Editing a nanobody against an Oscillospiraceae peptidoglycan-binding protein

A phenylalanine on a helix, surrounded by aliphatic side chains with glutamates and lysines nearby, marked the site studied here. The target was a peptidoglycan-binding protein from an Oscillospiraceae bacterium, or possibly one domain of it. All structures and outcomes below were predicted by computation, and none was measured.

Target sequence: MIEVLKANGTPVRNLQTMLREINFFYNILPEVIVDGIFDEITKKAVMGFQKRFNLNETGEVDIITFEKIVEEYKRAINNENIS

Starting nanobody: QVQLQESGGGLVQAGGSLRLSCAASGRTSDIESTGWFRQAPGKEREFVATIYKIPNVTYYTDSVKGRFTISRDNAKNTVYLQMNSLKPDDTAVYYCAALTGPGSSFFDPNNDIYWGQGTQVTVSS

A model of the two together, with the target as the first chain:
């Protein structure tokens, strides 16, 4: 089963947006295109995030990884606005 | 504090649909995310779906992707779970839960998690 045909769209676009903003802060990820397609670059970005935050480096976004991405996204956008 | 009230559970045949509601009261502005969990008899409570206010994003467990949709009505302080194409394996007590603190996790026992009372969903074959 091809993941691109099932899960792509707005949820993947949201993920890619969060990873891009996090990457501005940590510079740990390849540059992710916000296109709603969970491709190899997006997977590598998830793996880089997981490695940086001591999560299992699966490249899959489980709920634990998702919660941490949201947390770090909020931290990144707040720090961008506050020195 | 936050109080949660579930509704909308019931008995439905396989292939059918139900919509669960989770109405929040109290300090609802403190809610950062609302999620649904379920617990089948003899099993551990498992995560189903969550929705965040900011950013406005959702996440679903694999077994419900494409069948369930979580949504929020801010005017009513209510989160919904639309469950379509129901299967007998979806039979469980469904609980809504809310996280109020920044950096909170449903899976950190030290976090303030507010739970509803649960609503029974039974899917017959």
């Amino acid at each position: 089963m091809i993941e691109v045909l099932k899960a792509n769209g707005t949820p993947v676009r949201n993920l890619q947006t969060m990873l891009r903003e996090i990457n501005f802060f940590y510079n740990i990820l390849p540059e992710v295109i916000v296109d709603g397609i969970f491709d190899e670059i997006t997977k590598k970005a998830v793996m880089g995030f997981q490695k940086r935050f001591n999560l299992n480096e699966t490249g899959e976004v489980d709920i634990i990884t998702f919660e941490k991405i949201v947390e770090e996204y909020k931290r990144a956008i707040n720090n961008e606005n506050i020195s | 504090q936050v109080q949660l009230q579930e509704s909308g559970g019931g008995l439905v045949q396989a292939g059918g649909s139900l919509r669960l509601s989770c109405a929040a009261s109290g300090r609802t502005s403190d809610i950062e995310s609302t999620g649904w969990f379920r617990q089948a008899p003899g099993k551990e409570r498992e995560f189903v779906a969550t929705i965040y206010k900011i950013p406005n994003v959702t996440y679903y467990t694999d077994s419900v992707k494409g069948r369930f949709t979580i949504s929020r009505d801010n005017a009513k302080n209510t989160v919904y779970l639309q469950m379509n194409s129901l299967k007998p394996d979806d039979t469980a007590v469904y609980y809504c839960a809310a996280l109020t603190g920044p950096g909170s996790s449903f899976f950190d026992p030290n976090n303030d998690i507010y739970w509803g009372q649960g609503t029974q969903v039974t899917v017959s074959s």

Numbering runs sequentially along each chain, without an antibody scheme. Initially, the nanobody's CDR2 loop lay over target Phe66 and Val70, CDR3 met target Ile63, Ile64 and Glu67, and CDR1 reached target Lys74. Each variant was made from, and compared with, the best design so far, called the working design.

The first variant was p.Thr58Glu + p.Tyr59Trp + p.Phe107Leu. In CDR2, Thr58 had grazed target Phe66, while Tyr59 lay against target Val61, Asp62, Ile63 and Phe66 and hydrogen-bonded to the backbone of Val61 and Ile63. In CDR3, Phe107 had covered target Ile63, Ile64 and Glu67. The combination was predicted to boost binding greatly and became the working design. In a shifted pose, Trp59 kept the bond to target Val61 and spanned target Pro11, Val12, Leu15, Val61 and Phe66. Binder Glu58 reached target Pro11, and Leu107 stayed on both isoleucines. The larger indole plausibly suited this hydrophobic patch, though no edit was isolated.

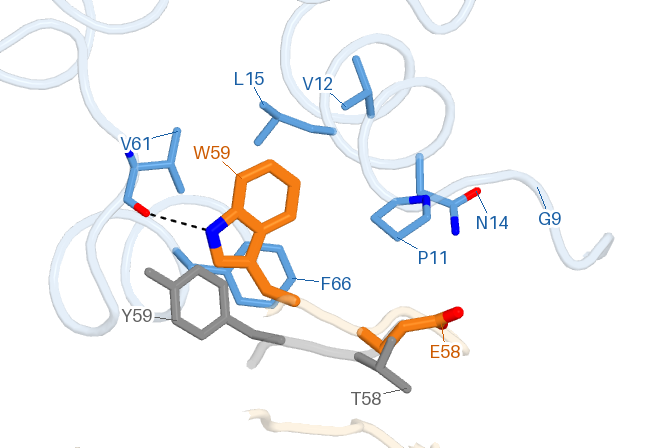
The edits p.Tyr59Trp + p.Thr58Glu near target Pro11, Val61 and Phe66, with old side chains gray, new ones orange and target residues blue. Only one of the repeated predictions is pictured each time, with dashes for its possible hydrogen bonds; only those that persist from model to model count as bonds in the text.

Next came p.Pro55Gly + p.Gly103Ile. Pro55 in CDR2 had rested on target Val70, Tyr73 and Lys74, and Gly103 in CDR3 had brushed target Glu71. The pair was predicted to diminish binding severely and was dropped. No reliable pose emerged. Losing proline's packing and stiffness could have been responsible, but so could the added bulk in CDR3.

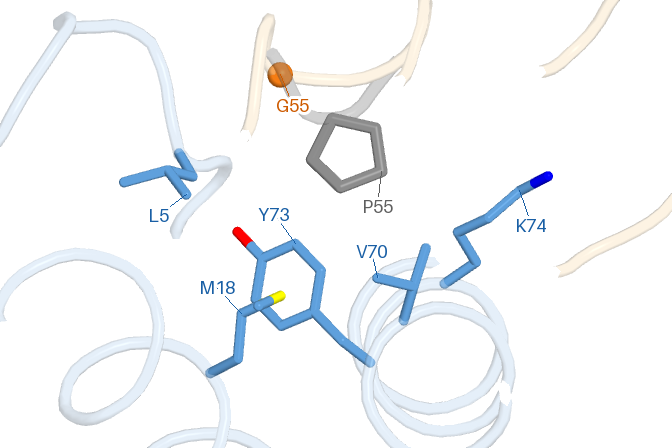
The p.Pro55Gly edit, laid onto the earlier pose, beside target Val70, Tyr73 and Lys74.

In p.Pro55Ile + p.Asn56Ser, the same proline changed along with its neighbor, which had lightly touched target Asn8 and Asn14. This variant was predicted to diminish binding sharply and could not be placed with confidence. Hydrophobicity may have been no substitute for the proline ring, although the serine clouded that inference.

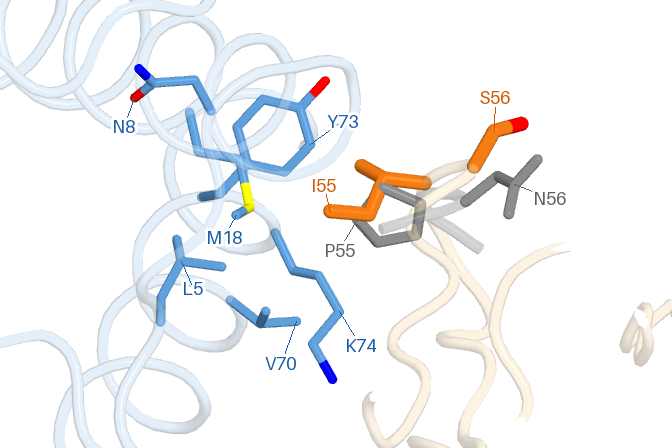
The edits p.Pro55Ile + p.Asn56Ser with target Asn8, Val70, Tyr73 and Lys74.

The edit p.Leu99Asn replaced a CDR3 leucine that scarcely reached target Glu67. It was predicted to diminish binding greatly and was set aside. Asn99 found no stable partner and the pose moved: binder Tyr52 left target Val70 for Glu67, and binder Thr50 lost target Ile63 and Phe66. The effect seemed indirect, perhaps acting through loop shape.

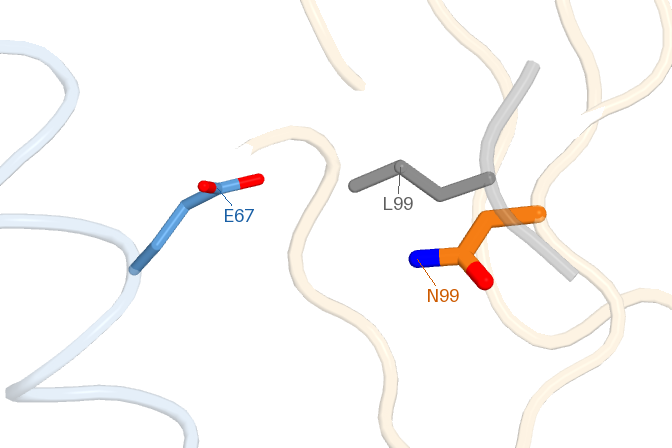
The p.Leu99Asn edit beside target Glu67.

With p.Gly103Ser, the glycine skimming target Glu71 was changed alone. Serine was predicted to diminish binding steeply. No trustworthy pose was available, so contacts could not explain the result.

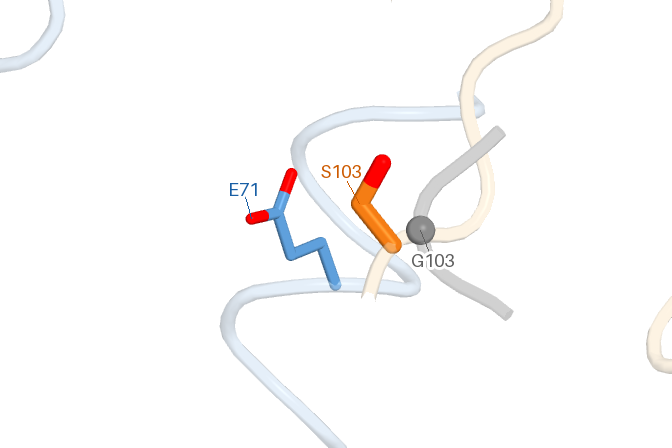
The p.Gly103Ser edit beside target Glu71.

The variant p.Thr50Val + p.Gly103His altered that glycine together with a CDR2 threonine lying on target Ile63 and Phe66. It was predicted to boost binding, and both edits were carried forward. Val50 kept the same partners, while His103 only grazed target Glu71. Exchanging a hydroxyl for a methyl probably suited the nonpolar surface, but the credit could not be divided.

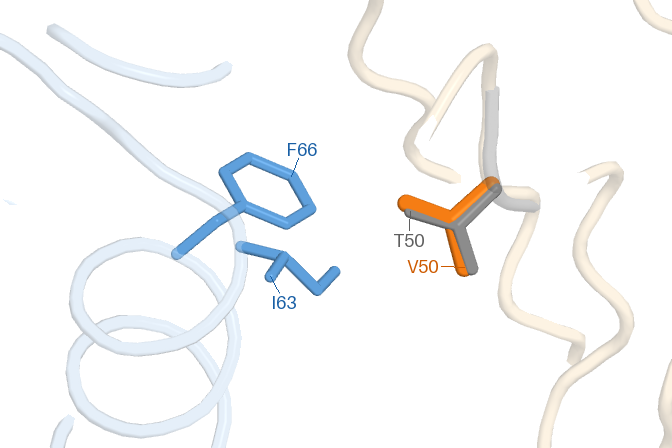
The p.Thr50Val edit against target Ile63 and Phe66.

The edit p.Pro55Lys replaced the proline that now touched target Leu5 as well as Val70, Tyr73 and Lys74. Lysine was predicted to diminish binding drastically, and no dependable pose was found. As with glycine and isoleucine, the likely problem was loss of a compact ring that both packed and constrained the loop.

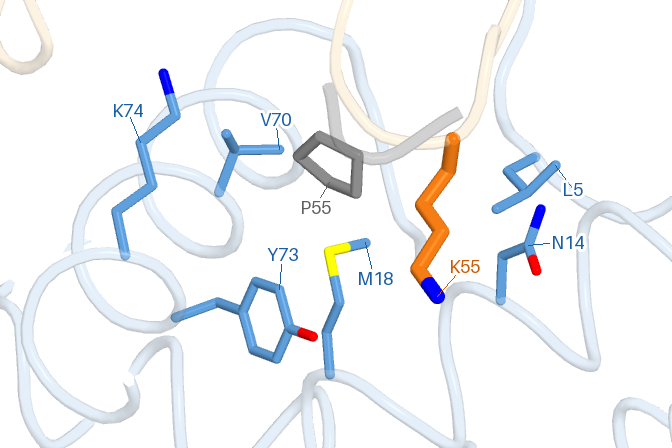
The p.Pro55Lys edit among target Leu5, Val70, Tyr73 and Lys74.

In p.Glu58Met + p.Trp59Ser, the outgoing residues were the glutamate on target Pro11 and the tryptophan stretching from there to Phe66. Together the edits were predicted to diminish binding heavily, leaving the nanobody's placement uncertain. Serine was presumably too small to cover the patch, though methionine may have contributed.

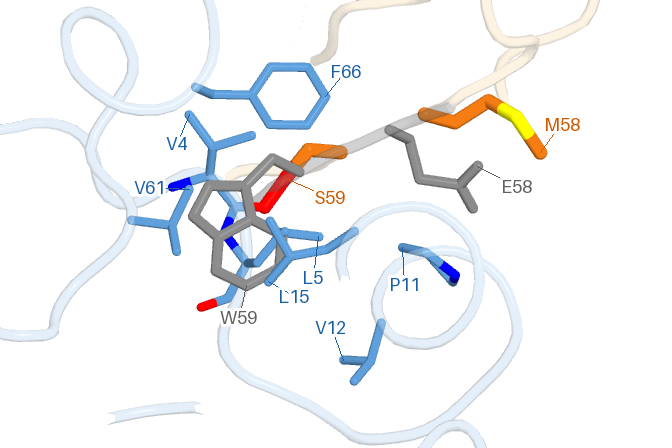
The edits p.Trp59Ser + p.Glu58Met near target Pro11, Leu15, Val61 and Phe66.

The edit p.Tyr52Ser exchanged a CDR2 ring that sat on target Phe66 and Val70. It was predicted to diminish binding and was not kept. Ser52 made only faint contact with target Val70, suggesting that this position needed bulk to reach the helix.

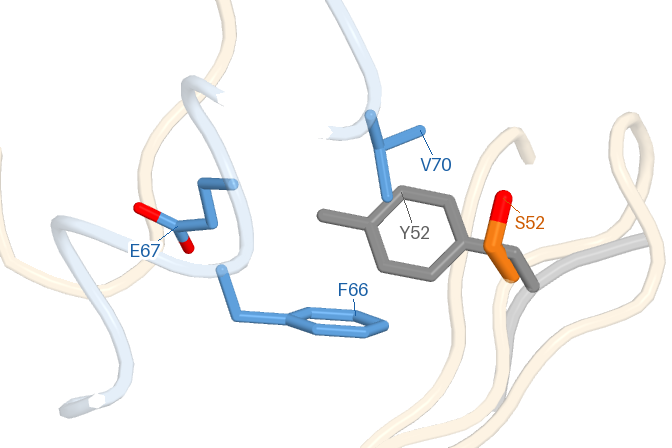
The p.Tyr52Ser edit with target Phe66, Glu67 and Val70.

Then p.Leu99Asn was tried in the design carrying Val50 and His103, where the leucine still only brushed target Glu67. This time it was predicted to boost binding, and it joined the working design. Asn99 touched that glutamate just as lightly, so its own contacts did not explain the gain. In the updated design, binder His103 hydrogen-bonded to target Glu71, hinting that CDR3 had settled differently. The same edit had given opposite outcomes in two backgrounds.

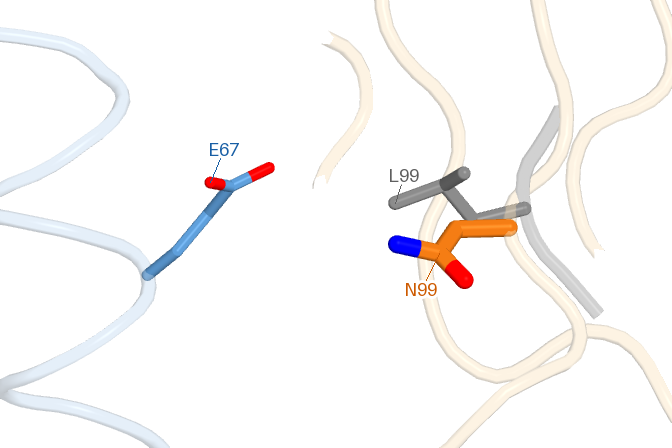
The p.Leu99Asn edit near target Glu67.

The variant p.Phe106Arg changed a CDR3 residue that leaned on target Ile63 and bonded through its backbone to target Glu67. Arginine was predicted to diminish binding. It held no steady contact, and its neighbors suffered too: His103 and Ser105 lost their hydrogen bonds to target Glu71 and Glu67, and Leu107 left target Ile63. The phenylalanine had probably helped position the loop.

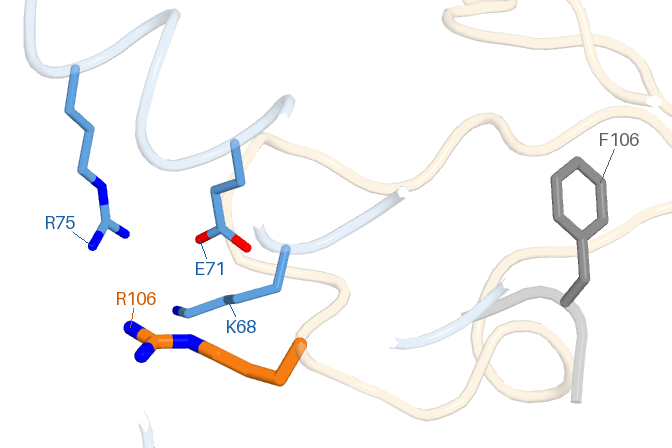
The p.Phe106Arg edit, with the old binder laid onto the new pose, near target Lys68, Glu71 and Arg75.

The edit p.Leu107Phe restored the starting residue where leucine met target Ile63 and Ile64. This reversion was predicted to diminish binding, so leucine stayed. The ring touched both isoleucines, but binder Glu58 lost target Pro11. The smaller leucine may have let the whole nanobody seat better.

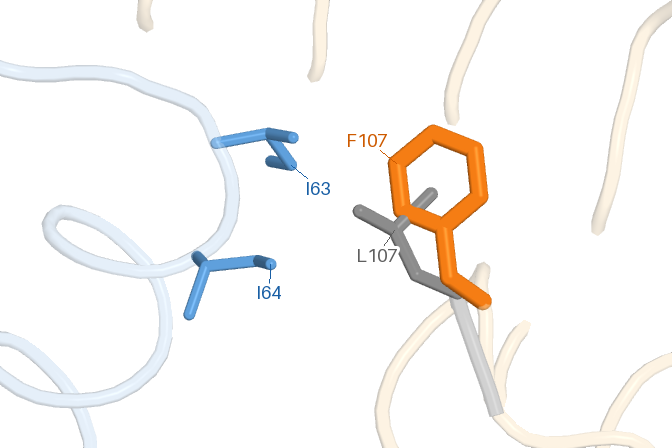
The p.Leu107Phe edit against target Ile63 and Ile64.

In p.Glu32Tyr + p.Ile54Asp + p.Trp59Tyr, Glu32 of CDR1 had formed a salt bridge with target Lys74, Ile54 of CDR2 had grazed that lysine, and Trp59 had covered its hydrophobic patch. The trio was predicted to diminish binding. Tyr32 and Asp54 hardly reached the lysine, Tyr59 lacked the contact with target Val12 and the bond to Val61, and binder Glu58 lost target Pro11. Any of these losses could have mattered.

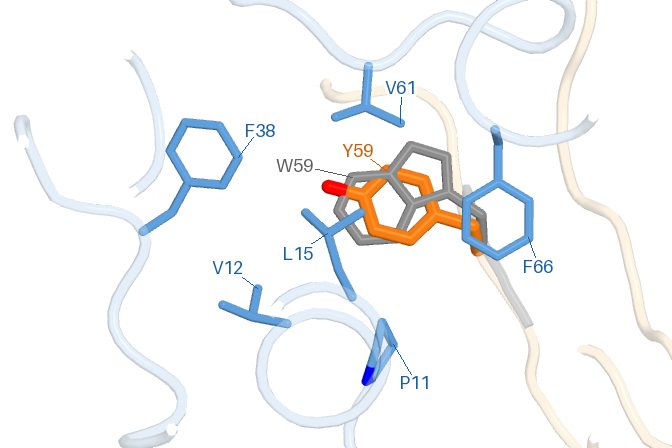
The p.Trp59Tyr edit among target Pro11, Val12, Leu15, Val61 and Phe66.

The variant p.Glu58Ile + p.His103Lys + p.Leu107Phe changed residues that had respectively touched target Pro11, bonded to Glu71, and covered Ile63 and Ile64. It was predicted to diminish binding. Ile58 only skimmed target Pro11 and Phe66, Phe107 kept both isoleucines, and Lys103 lay near the like-charged target Arg75 without the hydrogen bond. Repulsion was plausible, but p.Leu107Phe had already been unfavorable alone.

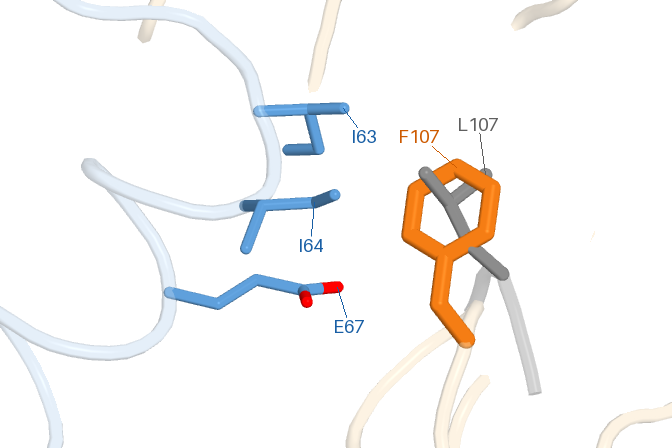
The p.Leu107Phe edit with target Ile63, Ile64 and Glu67.

The edit p.Ile54Tyr replaced the isoleucine at the fringe of target Lys74. It was predicted to leave binding about unchanged and was not adopted. Tyrosine made equally slight contact, suggesting a peripheral position.

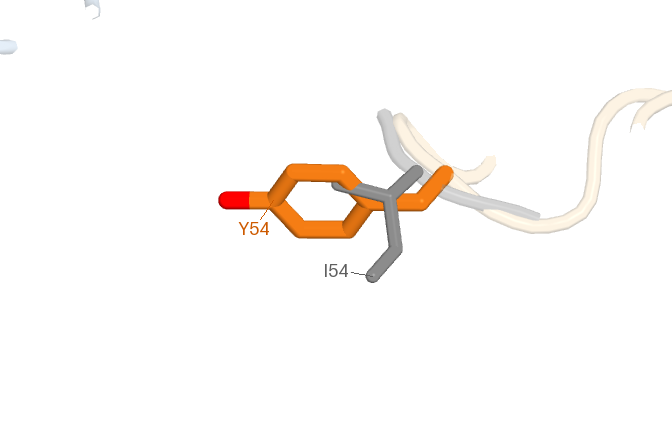
The p.Ile54Tyr edit, with no target residue close enough to draw.

The variant p.Tyr52Phe + p.Trp59Tyr exchanged two aromatic residues in CDR2. Tyr52 had rested on target Phe66 and Val70, while Trp59 had covered target Pro11, Val12, Leu15, Val61 and Phe66 and hydrogen-bonded to the backbone of Val61. The pair was predicted to diminish binding severely, and the working design stayed as it was. No reliable pose was found, so contacts could not show why. Tyrosine at 59 may again have covered less of the patch than tryptophan, but its effect could not be separated from the loss of the hydroxyl at 52.

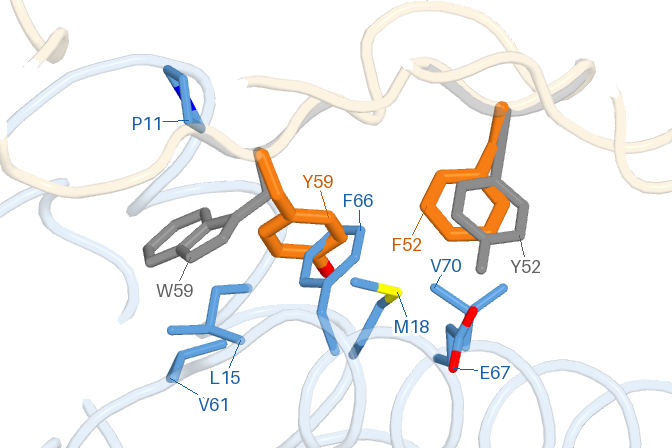
The edits p.Trp59Tyr + p.Tyr52Phe, laid onto the earlier pose, near target Pro11, Leu15, Val61, Phe66 and Val70.

The best design overall carried p.Thr50Val + p.Thr58Glu + p.Tyr59Trp + p.Leu99Asn + p.Gly103His + p.Phe107Leu. Together these edits were predicted to boost binding greatly over the start, with a confidently modelled interface.

Final nanobody: QVQLQESGGGLVQAGGSLRLSCAASGRTSDIESTGWFRQAPGKEREFVAVIYKIPNVEWYTDSVKGRFTISRDNAKNTVYLQMNSLKPDDTAVYYCAANTGPHSSFLDPNNDIYWGQGTQVTVSS

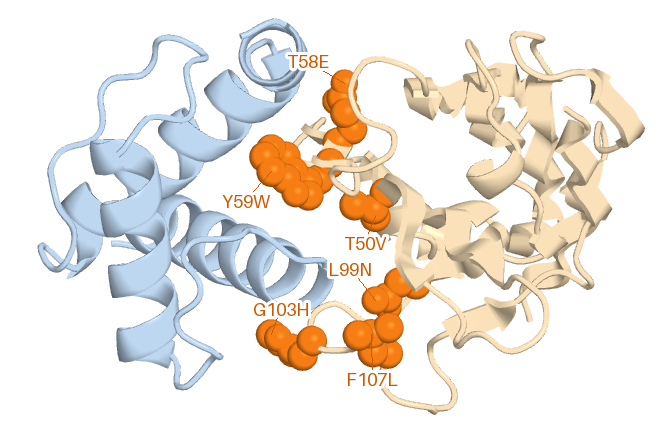
The whole final complex, with the target pale blue, the binder pale orange and side chains that differ from the start as orange spheres.

For this target, the predictions favored hydrophobic cover around its Phe66 and Ile63. In the binder's CDR2, that meant a broad tryptophan at 59, a rigid proline at 55, a bulky tyrosine at 52 and compact valines at 50 and 57. In CDR3, it meant phenylalanine at 106 and the smaller leucine at 107. Polar partners lined the edge, with binder Glu32, Ser105 and His103 meeting target Lys74, Glu67 and Glu71, while binder Asn99 was favored only once Val50 and His103 were present. The predictions went against variants that replaced binder Pro55, shrank the side chains at 52 or 59, or put arginine at 106 or lysine at 103, although some of those changes were seen only alongside other edits.